Designing a Minibinder Against FliJ

Let us begin with a phenylalanine. It sits on a helix of the flagellar protein FliJ from Gammaproteobacteria, our target, among tyrosines and leucines, with charged residues around the edge of the patch. Facing it is a helical minibinder of 72 residues.

The target sequence is: MKKRSQRLQKIVALAEAEERNLGILTGRSQGLLNEEKTRLGELNAYRQSYAQKAGFSTELSSAHLKDYQRFLARLDQAVRAQQQVVLNCEQSAEMHRRRWMVKRQRVDSLERVQERYHKQEQQDAERAEQRELDDLPNAPEIYSEDP

The starting binder is: MSEVFRLMKEALDLFEALDGDDGPTREEIDERIRRVEEAIEEAERDGPDSPSARPALELIREVLAAVKRFRR

Structure prediction before any mutation:
């Protein structure tokens, strides 16, 4: 018969694998969030530069003004789309981090149970070994002089 | 996505160059339009990486259409 700590080992190993996988997903989702934030910063900087530059050039023909206004509106749409991408990535990264923390708590709990079983099994083995030594005709005595 | 934003900047710079004192020749403009159009086709074949790429691609097309109108 396998000991309790050994029977629990498969459950602990599966929980540890799940926690590691969620850790990888959390790290990946944070990396994607950082990338999308960088893209938003670049896009915002370009929009601001274009709006300033086009403001200095607005003395151009009225036909150019209509196209300028259309281009700036499209650029605003791209910024807003990227802002939504960043928001979605933030929500996803937080969801993965929370799931990861739950699984870390499960691993910690299972490891504590396994350690408790292992400690009890060590104590039981020591008691059984001492009983065998006590049954021998010349069993060595290890001891304490304290009353 | 950084390639689409690079192309967006190139198209807008071309539109602004139409008003420059020493602006490009019509032949130079046509060549730059062709290069941007080819790069867009390649980017669309590979598929957009981000939801924000679609508005940028639409901007590029609108800018190039304006360049074609004004280069005449």
């Amino acid at each position: 018969m396998k000991k309790r700590s050994q029977r629990l080992q498969k459950i602990v190993a599966l929980a540890e694998a799940e926690e590691r996988n969620l850790g990888i997903l959390t790290g990946r989702s944070q990396g994607l969030l950082n990338e999308e934030k960088t893209r938003l910063g670049e896009l915002n900087a370009y929009r601001q530069s274009y709006a300033q530059k086009a403001g200095f050039s607005t003395e151009l023909s009225s036909a150019h003004l209509k196209d300028y206004q259309r281009f700036l509106a499209r650029l605003d749409q791209a910024v807003r789309a990227q802002q939504q991408v960043v928001l979605n990535c933030e929500q996803s990264a937080e969801m993965h981090r929370r799931r990861w923390m739950v699984k870390r708590q499960r691993v910690d709990s299972l490891e504590r149970v396994q350690e408790r079983y292992h400690k009890q099994e060590q104590q039981d083995a020591e008691r059984a070994e001492q009983r065998e030594l006590d049954d021998l005709p010349n069993a060595p005595e290890i001891y304490s002089e304290d009353p | 996505m950084s390639e689409v934003f690079r192309l967006m900047k190139e198209a807008l710079d071309l539109f602004e160059a139409l008003d420059g004192d020493d602006g490009p020749t019509r032949e130079e403009i046509d060549e730059r339009i062709r290069r941007v159009e080819e790069a867009i086709e390649e980017a669309e074949r590979d598929g957009p990486d981000s939801p924000s790429a679609r508005p940028a691609l639409e901007l590029i097309r609108e800018v190039l259409a304006a360049v074609k109108r004004f280069r005449r």

That phenylalanine is FliJ Phe71, and the binder meets it with its first and third helices. Every structure and outcome here is computed, and none has been checked by experiment. We build each variant from the best design so far, which I call the reference, and compare the two. Replacements are always in the binder, and I mark the residues opposite as belonging to FliJ or the target.

1. We start with Glu62Phe, in helix 3, where the glutamate lies against FliJ Arg74 and forms a salt bridge with it. Predicted affinity decreases sharply, and no reliable binding pose emerges. The likely cost is the trade of a complementary charge for a bulky, neutral ring.

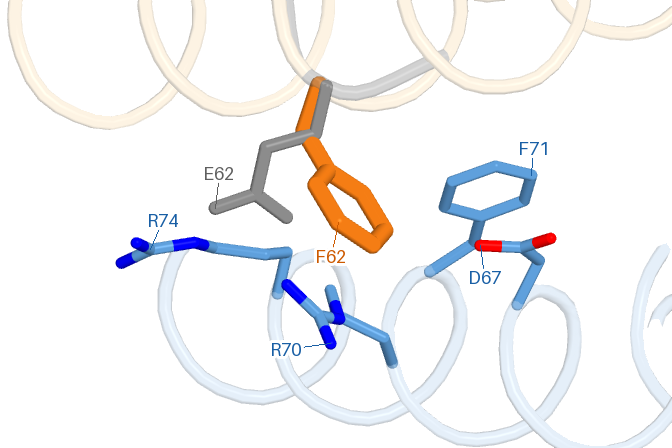
Glu62Phe overlaid on the reference pose, with the old side chain gray, the new one orange, and target Asp67, Arg70, Phe71 and Arg74 blue. Here and below, any dashes link polar atoms that lie close in one sampled model; the text counts only contacts that most of the models share.

2. One turn earlier, Glu58Tyr replaces another salt bridge partner of FliJ Arg74. This variant is predicted to bind more tightly and becomes the reference. The tyrosine rests against Arg74, plausibly because an aromatic face suits arginine's flat, charged end. Helix 1 adjusts too: among other shifts, binder Glu16 gains a hydrogen bond to target Tyr50, while binder Leu12 loses touch with target Phe71. The benefit may therefore not be purely local.

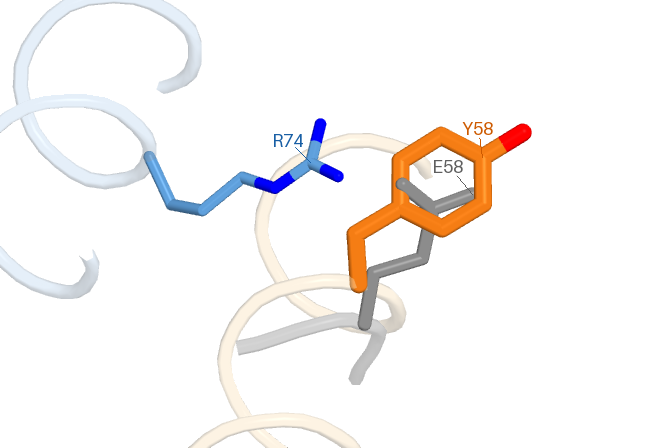
Glu58Tyr beside target Arg74.

3. Now consider Phe5Leu/Leu12Met/Glu62Asp. In helix 1, Phe5 touches FliJ Arg39 and Leu43, and Leu12 touches FliJ Tyr46 and Tyr50; in helix 3, Glu62 pairs with FliJ Arg74. The variant is far inferior by the score and cannot be placed with confidence. Each replacement keeps its broad chemical class, so shape or reach may be at issue, but we cannot tell where.

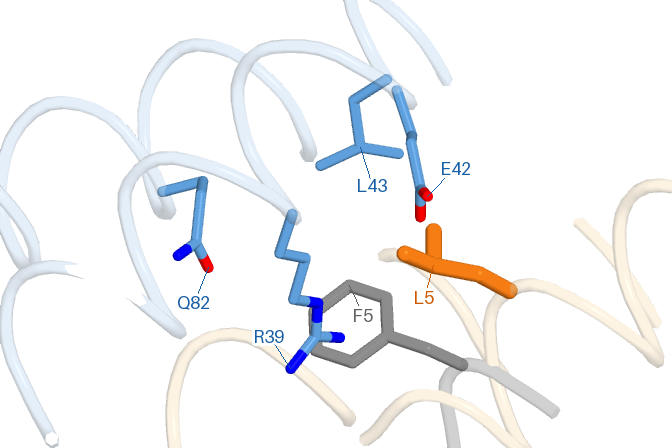
Phe5Leu with target Arg39, Glu42, Leu43 and Gln82.

4. Lys9Leu/Leu12Gln/Glu62Pro changes the lysine lying along FliJ Tyr46, the leucine against FliJ Tyr46 and Tyr50, and the glutamate at FliJ Arg74. Binding is predicted to be much weaker, with no settled pose. Proline inside a helix disrupts backbone hydrogen bonding, and glutamine brings a polar group to an aromatic surface; either could contribute.

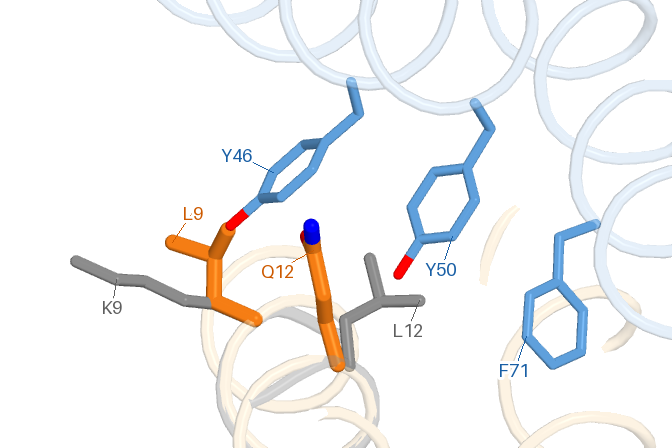
Leu12Gln and Lys9Leu overlaid on the reference pose, near target Tyr46, Tyr50 and Phe71.

5. Next comes Phe5Tyr/Glu16Leu/Pro55Asp/Ala66Met. Phe5 meets FliJ Arg39 and Leu43, and Glu16 makes polar bonds to FliJ Tyr50 and Lys53. Pro55 sits against target Gln77 and Ala78, and Ala66 against target Asp67 and Phe71. Together these replacements are predicted to be very harmful. Without a dependable complex we can only speculate: perhaps a charge at 55 spoils a packing site, or methionine crowds position 66.

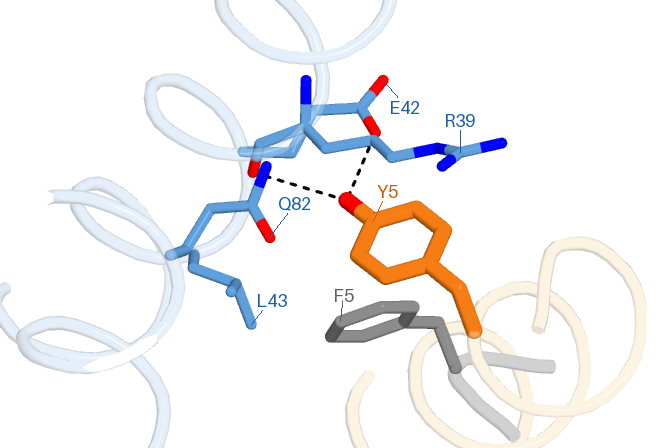
Phe5Tyr with target Arg39, Glu42, Leu43 and Gln82.

6. Phe15Leu alters a helix 1 ring nestled among FliJ His64, Tyr68 and Phe71. Predicted affinity decreases steeply, and the pose becomes uncertain. Because leucine is also hydrophobic, this single replacement suggests that the target's aromatic cluster needs the breadth and flatness of a ring.

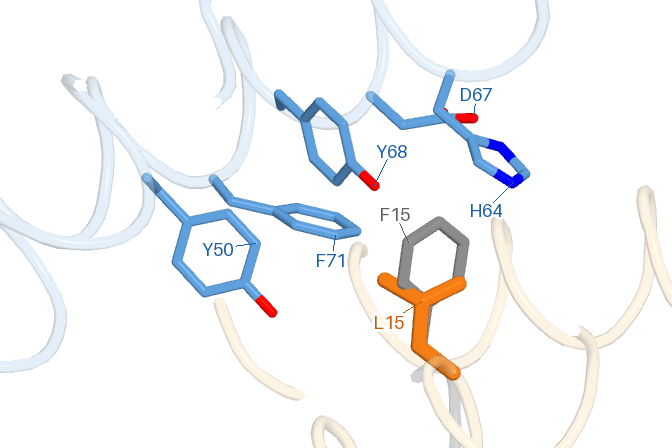
Phe15Leu overlaid on the reference pose, among target Tyr50, His64, Asp67, Tyr68 and Phe71.

7. With Leu59Ile we turn to the helix 3 residue that contacts FliJ Phe71, Arg74 and Leu75. The variant is predicted to bind far more weakly and finds no convincing placement. The two side chains are the same size, but isoleucine branches next to the backbone, which probably suits this pocket, or the helix itself, less well.

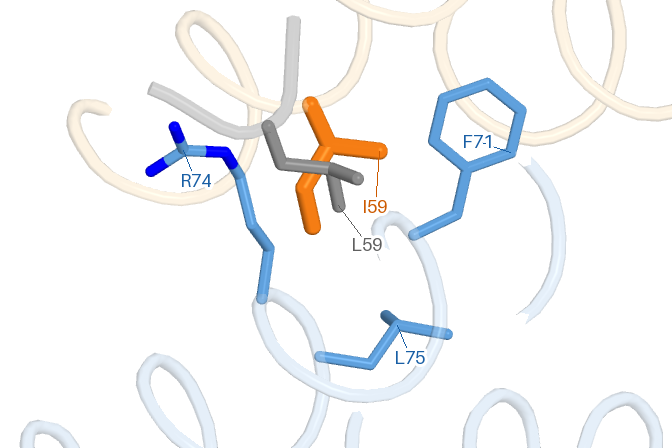
Leu59Ile facing target Phe71, Arg74 and Leu75.

8. Lys9Arg/Leu12Ile/Leu59Ala/Val63Ile spans both binding helices. Lys9 and Leu12 share FliJ Tyr46, while Leu59 and Val63 share FliJ Phe71. By the score it is greatly inferior, and its contacts cannot be trusted. Shrinking Leu59 is a reasonable suspect, given that position's sensitivity, though the other replacements may matter too.

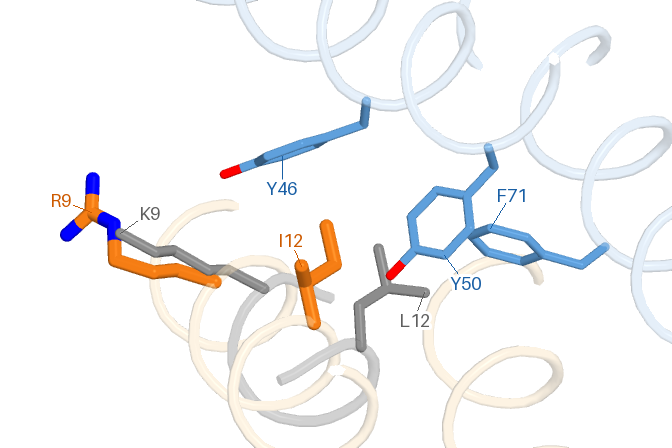
Leu12Ile and Lys9Arg with target Tyr46, Tyr50 and Phe71.

9. Take Phe15Ile/Asp19Lys/Tyr58Val/Phe70Ser. Phe15 occupies the aromatic cluster, Asp19 hydrogen bonds to FliJ His64, Tyr58 leans on FliJ Arg74, and Phe70 covers FliJ Ala63 and His64. We see a large decrease in predicted affinity and no well-defined complex. Removing these rings together presumably gives up too much packing surface.

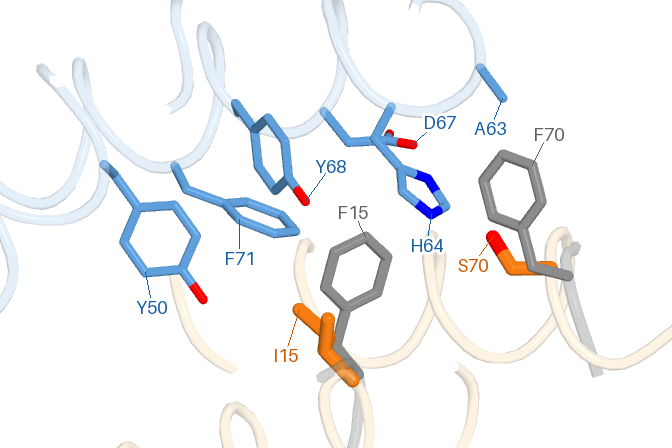
Phe15Ile and Phe70Ser overlaid on the reference pose, near target Ala63, His64, Tyr68 and Phe71.

10. Now consider Met1Pro/Leu12Met/Pro55Ile/Glu62Asp. Met1 only grazes FliJ Arg39, Leu12 meets FliJ Tyr46 and Tyr50, Pro55 meets FliJ Gln77 and Ala78, and Glu62 pairs with FliJ Arg74. Predicted affinity increases, and all four replacements enter the reference. Pro1 makes no lasting contact, but Met12 reaches target Tyr50, Tyr68 and Phe71, and Ile55 adds target Arg74 to the proline's partners. Asp62 moves its salt bridge to target Arg70 and also touches target Phe71. Fuller packing around the center may explain the gain. Met12 and Asp62 also appear in variant 3, which casts suspicion on Phe5Leu there without proving it responsible.

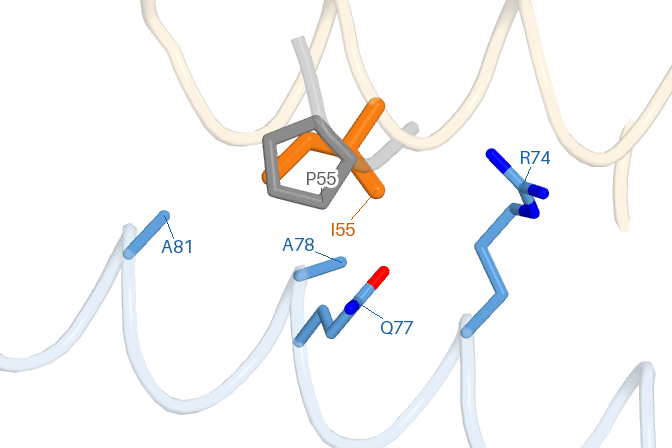
Pro55Ile with target Arg74, Gln77, Ala78 and Ala81.

11. In Pro1Met/Met12Ile/Glu16Phe/Val63Thr, the proline has no regular partner, Met12 and Val63 both touch FliJ Phe71, and Glu16 engages FliJ Tyr50, Lys53 and Tyr68. The combination is predicted to be strongly harmful, leaving the binding mode unresolved. Isoleucine may lack methionine's reach, and threonine puts a hydroxyl at a hydrophobic contact, but neither is tested alone.

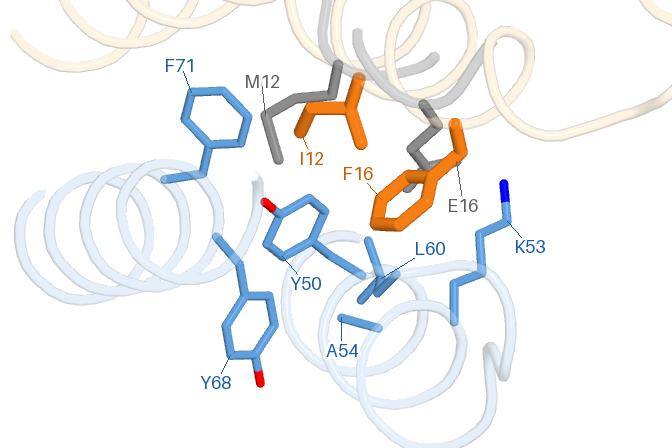
Glu16Phe and Met12Ile with target Tyr50, Lys53, Leu60, Tyr68 and Phe71.

12. Met12Tyr/Glu16Lys/Asp19Arg runs along one face of helix 1, where Met12 lies among the target's rings, Glu16 pairs with FliJ Lys53, and Asp19 bonds to FliJ His64. This variant is far inferior by the score, with no credible pose. Turning acids into bases near target Lys53 could cause repulsion, and tyrosine may be too bulky at 12.

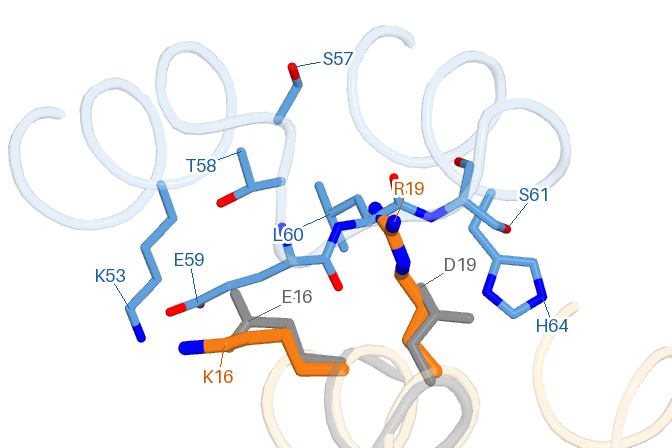
Asp19Arg and Glu16Lys overlaid on the reference pose, near target Lys53, Glu59, Leu60, Ser61 and His64.

13. Next is Asp13Asn/Asp62Phe/Ala66Val. Asp13 hydrogen bonds to FliJ Tyr50, Asp62 pairs with FliJ Arg70, and Ala66 brushes FliJ Asp67 and Phe71. The binder is predicted to bind much more weakly and no longer docks reliably. This echoes variant 1, consistent with position 62 preferring an acid to a ring.

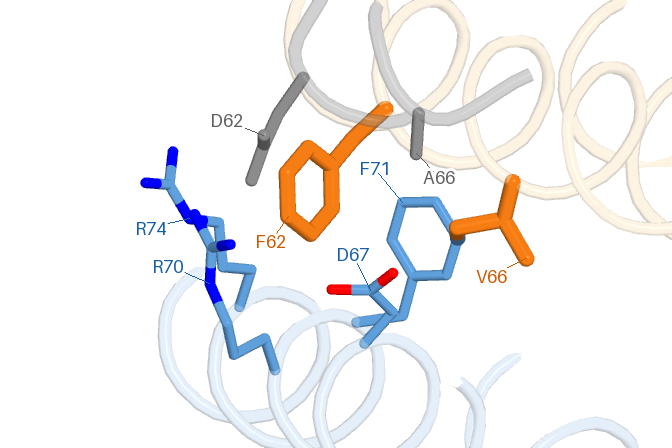
Asp62Phe and Ala66Val with target Asp67, Arg70, Phe71 and Arg74.

14. Phe15Leu/Asp49Glu/Asp62Glu/Ala66Trp changes the ring in the aromatic cluster, a loop aspartate paired with FliJ Arg39, the aspartate paired with FliJ Arg70, and the alanine near FliJ Asp67 and Phe71. Predicted affinity decreases greatly, and the placement is doubtful. Phe15Leu is damaging alone in variant 6 and may suffice here, so we learn little about its companions.

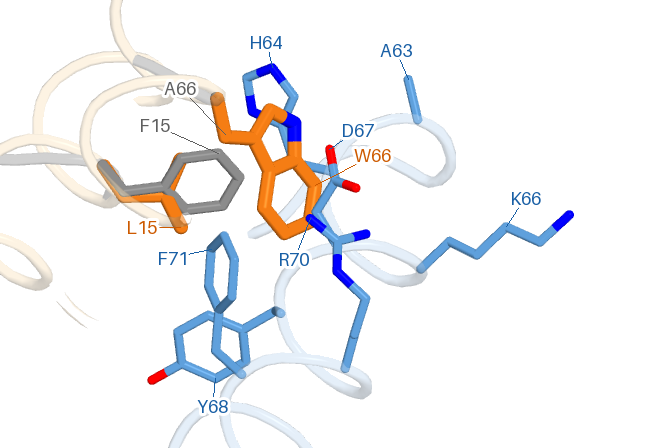
Phe15Leu and Ala66Trp overlaid on the reference pose, near target His64, Asp67, Tyr68, Arg70 and Phe71.

15. Take Glu16Leu/Asp19Gln/Ala53Val. Glu16 lies against FliJ Tyr50, hydrogen bonds to FliJ Tyr68 and forms a salt bridge with FliJ Lys53. Asp19 bonds to target His64, and Ala53, in helix 3, has no consistent target partner. The variant is superior by the score and becomes the reference. Leu16 gives up the polar bonds but stays against both tyrosines, Gln19 rests on target Leu60 and His64, and Val53 remains out of contact. Binder Ala66 also settles onto target Phe71. A nonpolar side chain may suit those tyrosines better, although Leu16 is also part of variant 5, and the credit here belongs to the set.

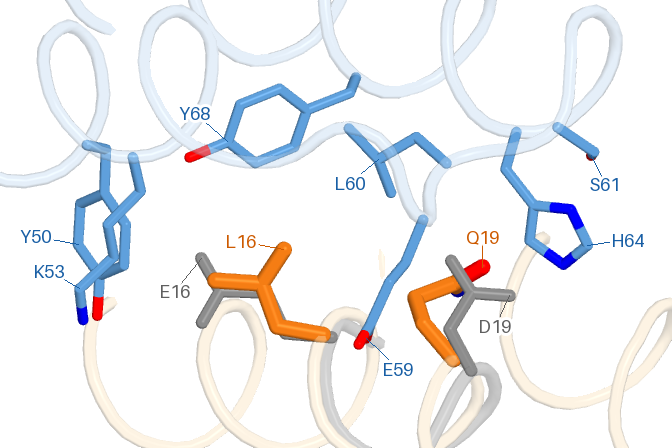
Glu16Leu and Asp19Gln with target Tyr50, Lys53, Leu60, His64 and Tyr68.

16. Arg6Phe replaces a helix 1 residue that just skims FliJ Tyr46. It is predicted to be harmless but brings no clear gain, so the reference stands. The phenylalanine makes the same glancing contact, suggesting that this position is too peripheral for a ring to help.

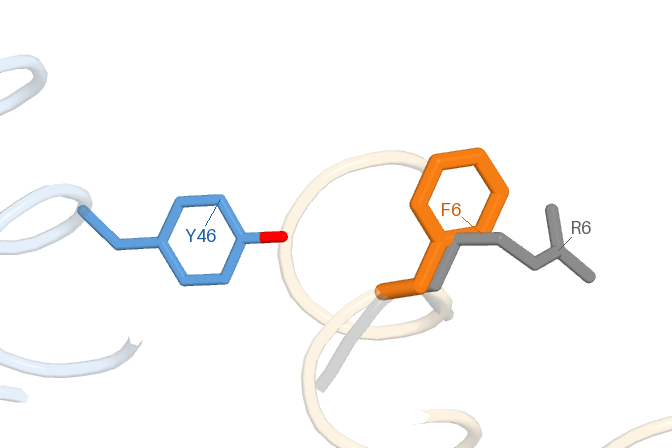
Arg6Phe beside target Tyr46.

17. Phe70Tyr adds a hydroxyl to the helix 3 ring covering FliJ Ala63 and His64. Predicted affinity is essentially unchanged, and we keep phenylalanine. The tyrosine still touches target His64 and gains a hydrogen bond to target Asp67, but leaves target Ala63, so gain and loss may cancel.

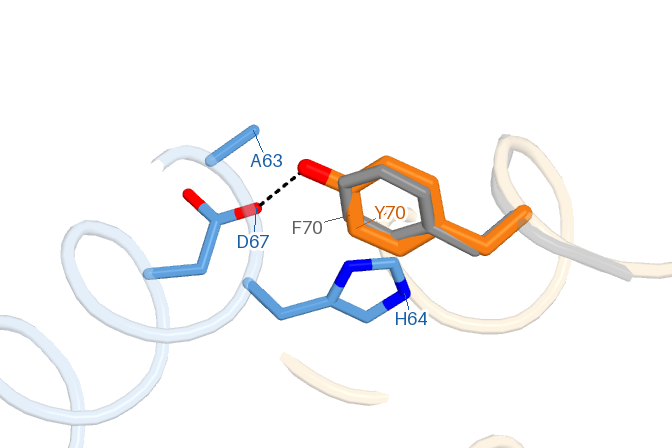
Phe70Tyr with target Ala63, His64 and Asp67.

18. In Phe5Ile/Met8Phe/Gln19Glu/Phe70Tyr, Phe5 starts against FliJ Arg39 and Leu43, Met8 against FliJ Tyr46 and Leu75, Gln19 against FliJ Leu60 and His64, and Phe70 against FliJ Ala63 and His64. The variant is predicted to bind far more weakly, though it retains a pose. Ile5 meets target Glu42, Leu43 and Tyr46, and Phe8 meets target Tyr50 and Leu75. Glu19 hydrogen bonds to the target's His64 and Ser61 backbone, and Tyr70 to target Asp67. Meanwhile binder Lys9 loses its backbone hydrogen bond to target Tyr50, and binder Asp62 leaves target Phe71. Reshaping positions 5 and 8 may unsettle the fit more than the new hydrogen bonds can repay.

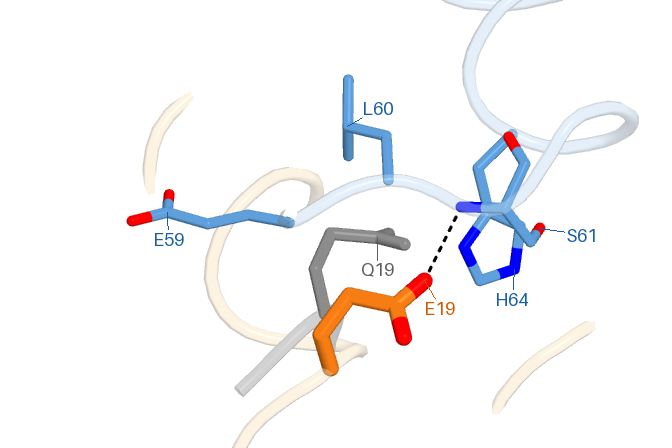
Gln19Glu with target Glu59, Leu60, Ser61 and His64.

19. Ile33Val trims a residue in helix 2 that has no persistent contact with FliJ. The variant is about level by the score, and the reference is retained. Valine does not engage the target either, which probably explains the indifference.

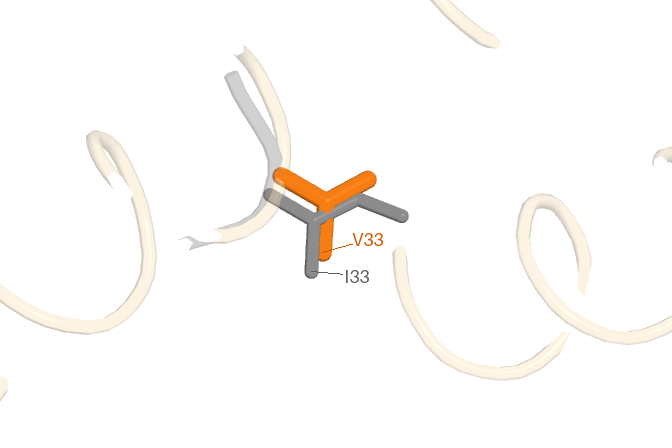
Ile33Val, with no target residue near enough to show.

The best design overall is therefore variant 15, which carries Met1Pro/Leu12Met/Glu16Leu/Asp19Gln/Ala53Val/Pro55Ile/Glu58Tyr/Glu62Asp. It is far superior to the start by the score, and its interface is modelled with confidence.

Its sequence is: PSEVFRLMKEAMDLFLALQGDDGPTREEIDERIRRVEEAIEEAERDGPDSPSVRIALYLIRDVLAAVKRFRR

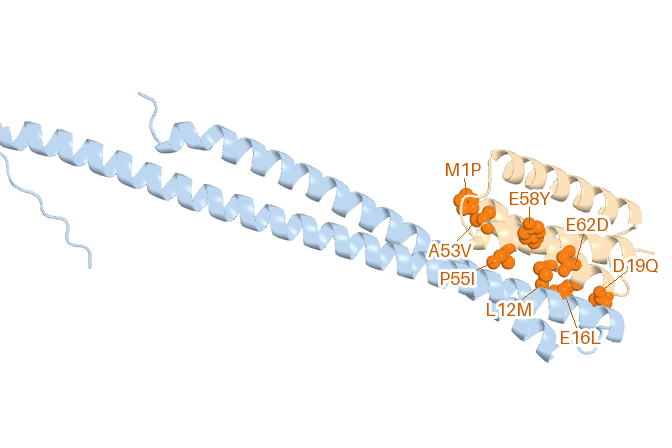
The final complex, with the target pale blue, the binder pale orange, and side chains that differ from the start as orange spheres.

So what does FliJ want from a binder? The predictions favor a closely fitted hydrophobic surface around its Phe71 and the neighboring tyrosines. Single replacements give the clearest evidence: phenylalanine at binder position 15, facing target His64, Tyr68 and Phe71; leucine at 59, facing target Phe71, Arg74 and Leu75; and an acid at 62, within reach of target Arg70 or Arg74. Tyrosine at 58 is also predicted to be helpful when introduced, though it is not among the final design's steady contacts.

With less certainty, because they arrive in groups, the predictions favor flexible methionine at 12 and leucine at 16 against target Tyr50 and Tyr68, glutamine at 19 by target Leu60 and His64, and isoleucine at 55 over target Arg74, Gln77 and Ala78. Binder Phe5 and Met8 cover one end of the site, Val63 and Ala66 help enclose the center, and either phenylalanine or tyrosine serves at 70.

The predictions argue against shrinking the ring at 15, branching next to the backbone at 59, or putting phenylalanine at 62. More tentatively, they disfavor replacing Phe5 or placing positive charges at 16 and 19. On this surface, a replacement that looks conservative can carry a large predicted cost, and an extra hydrogen bond at the rim is no promise of tighter predicted binding.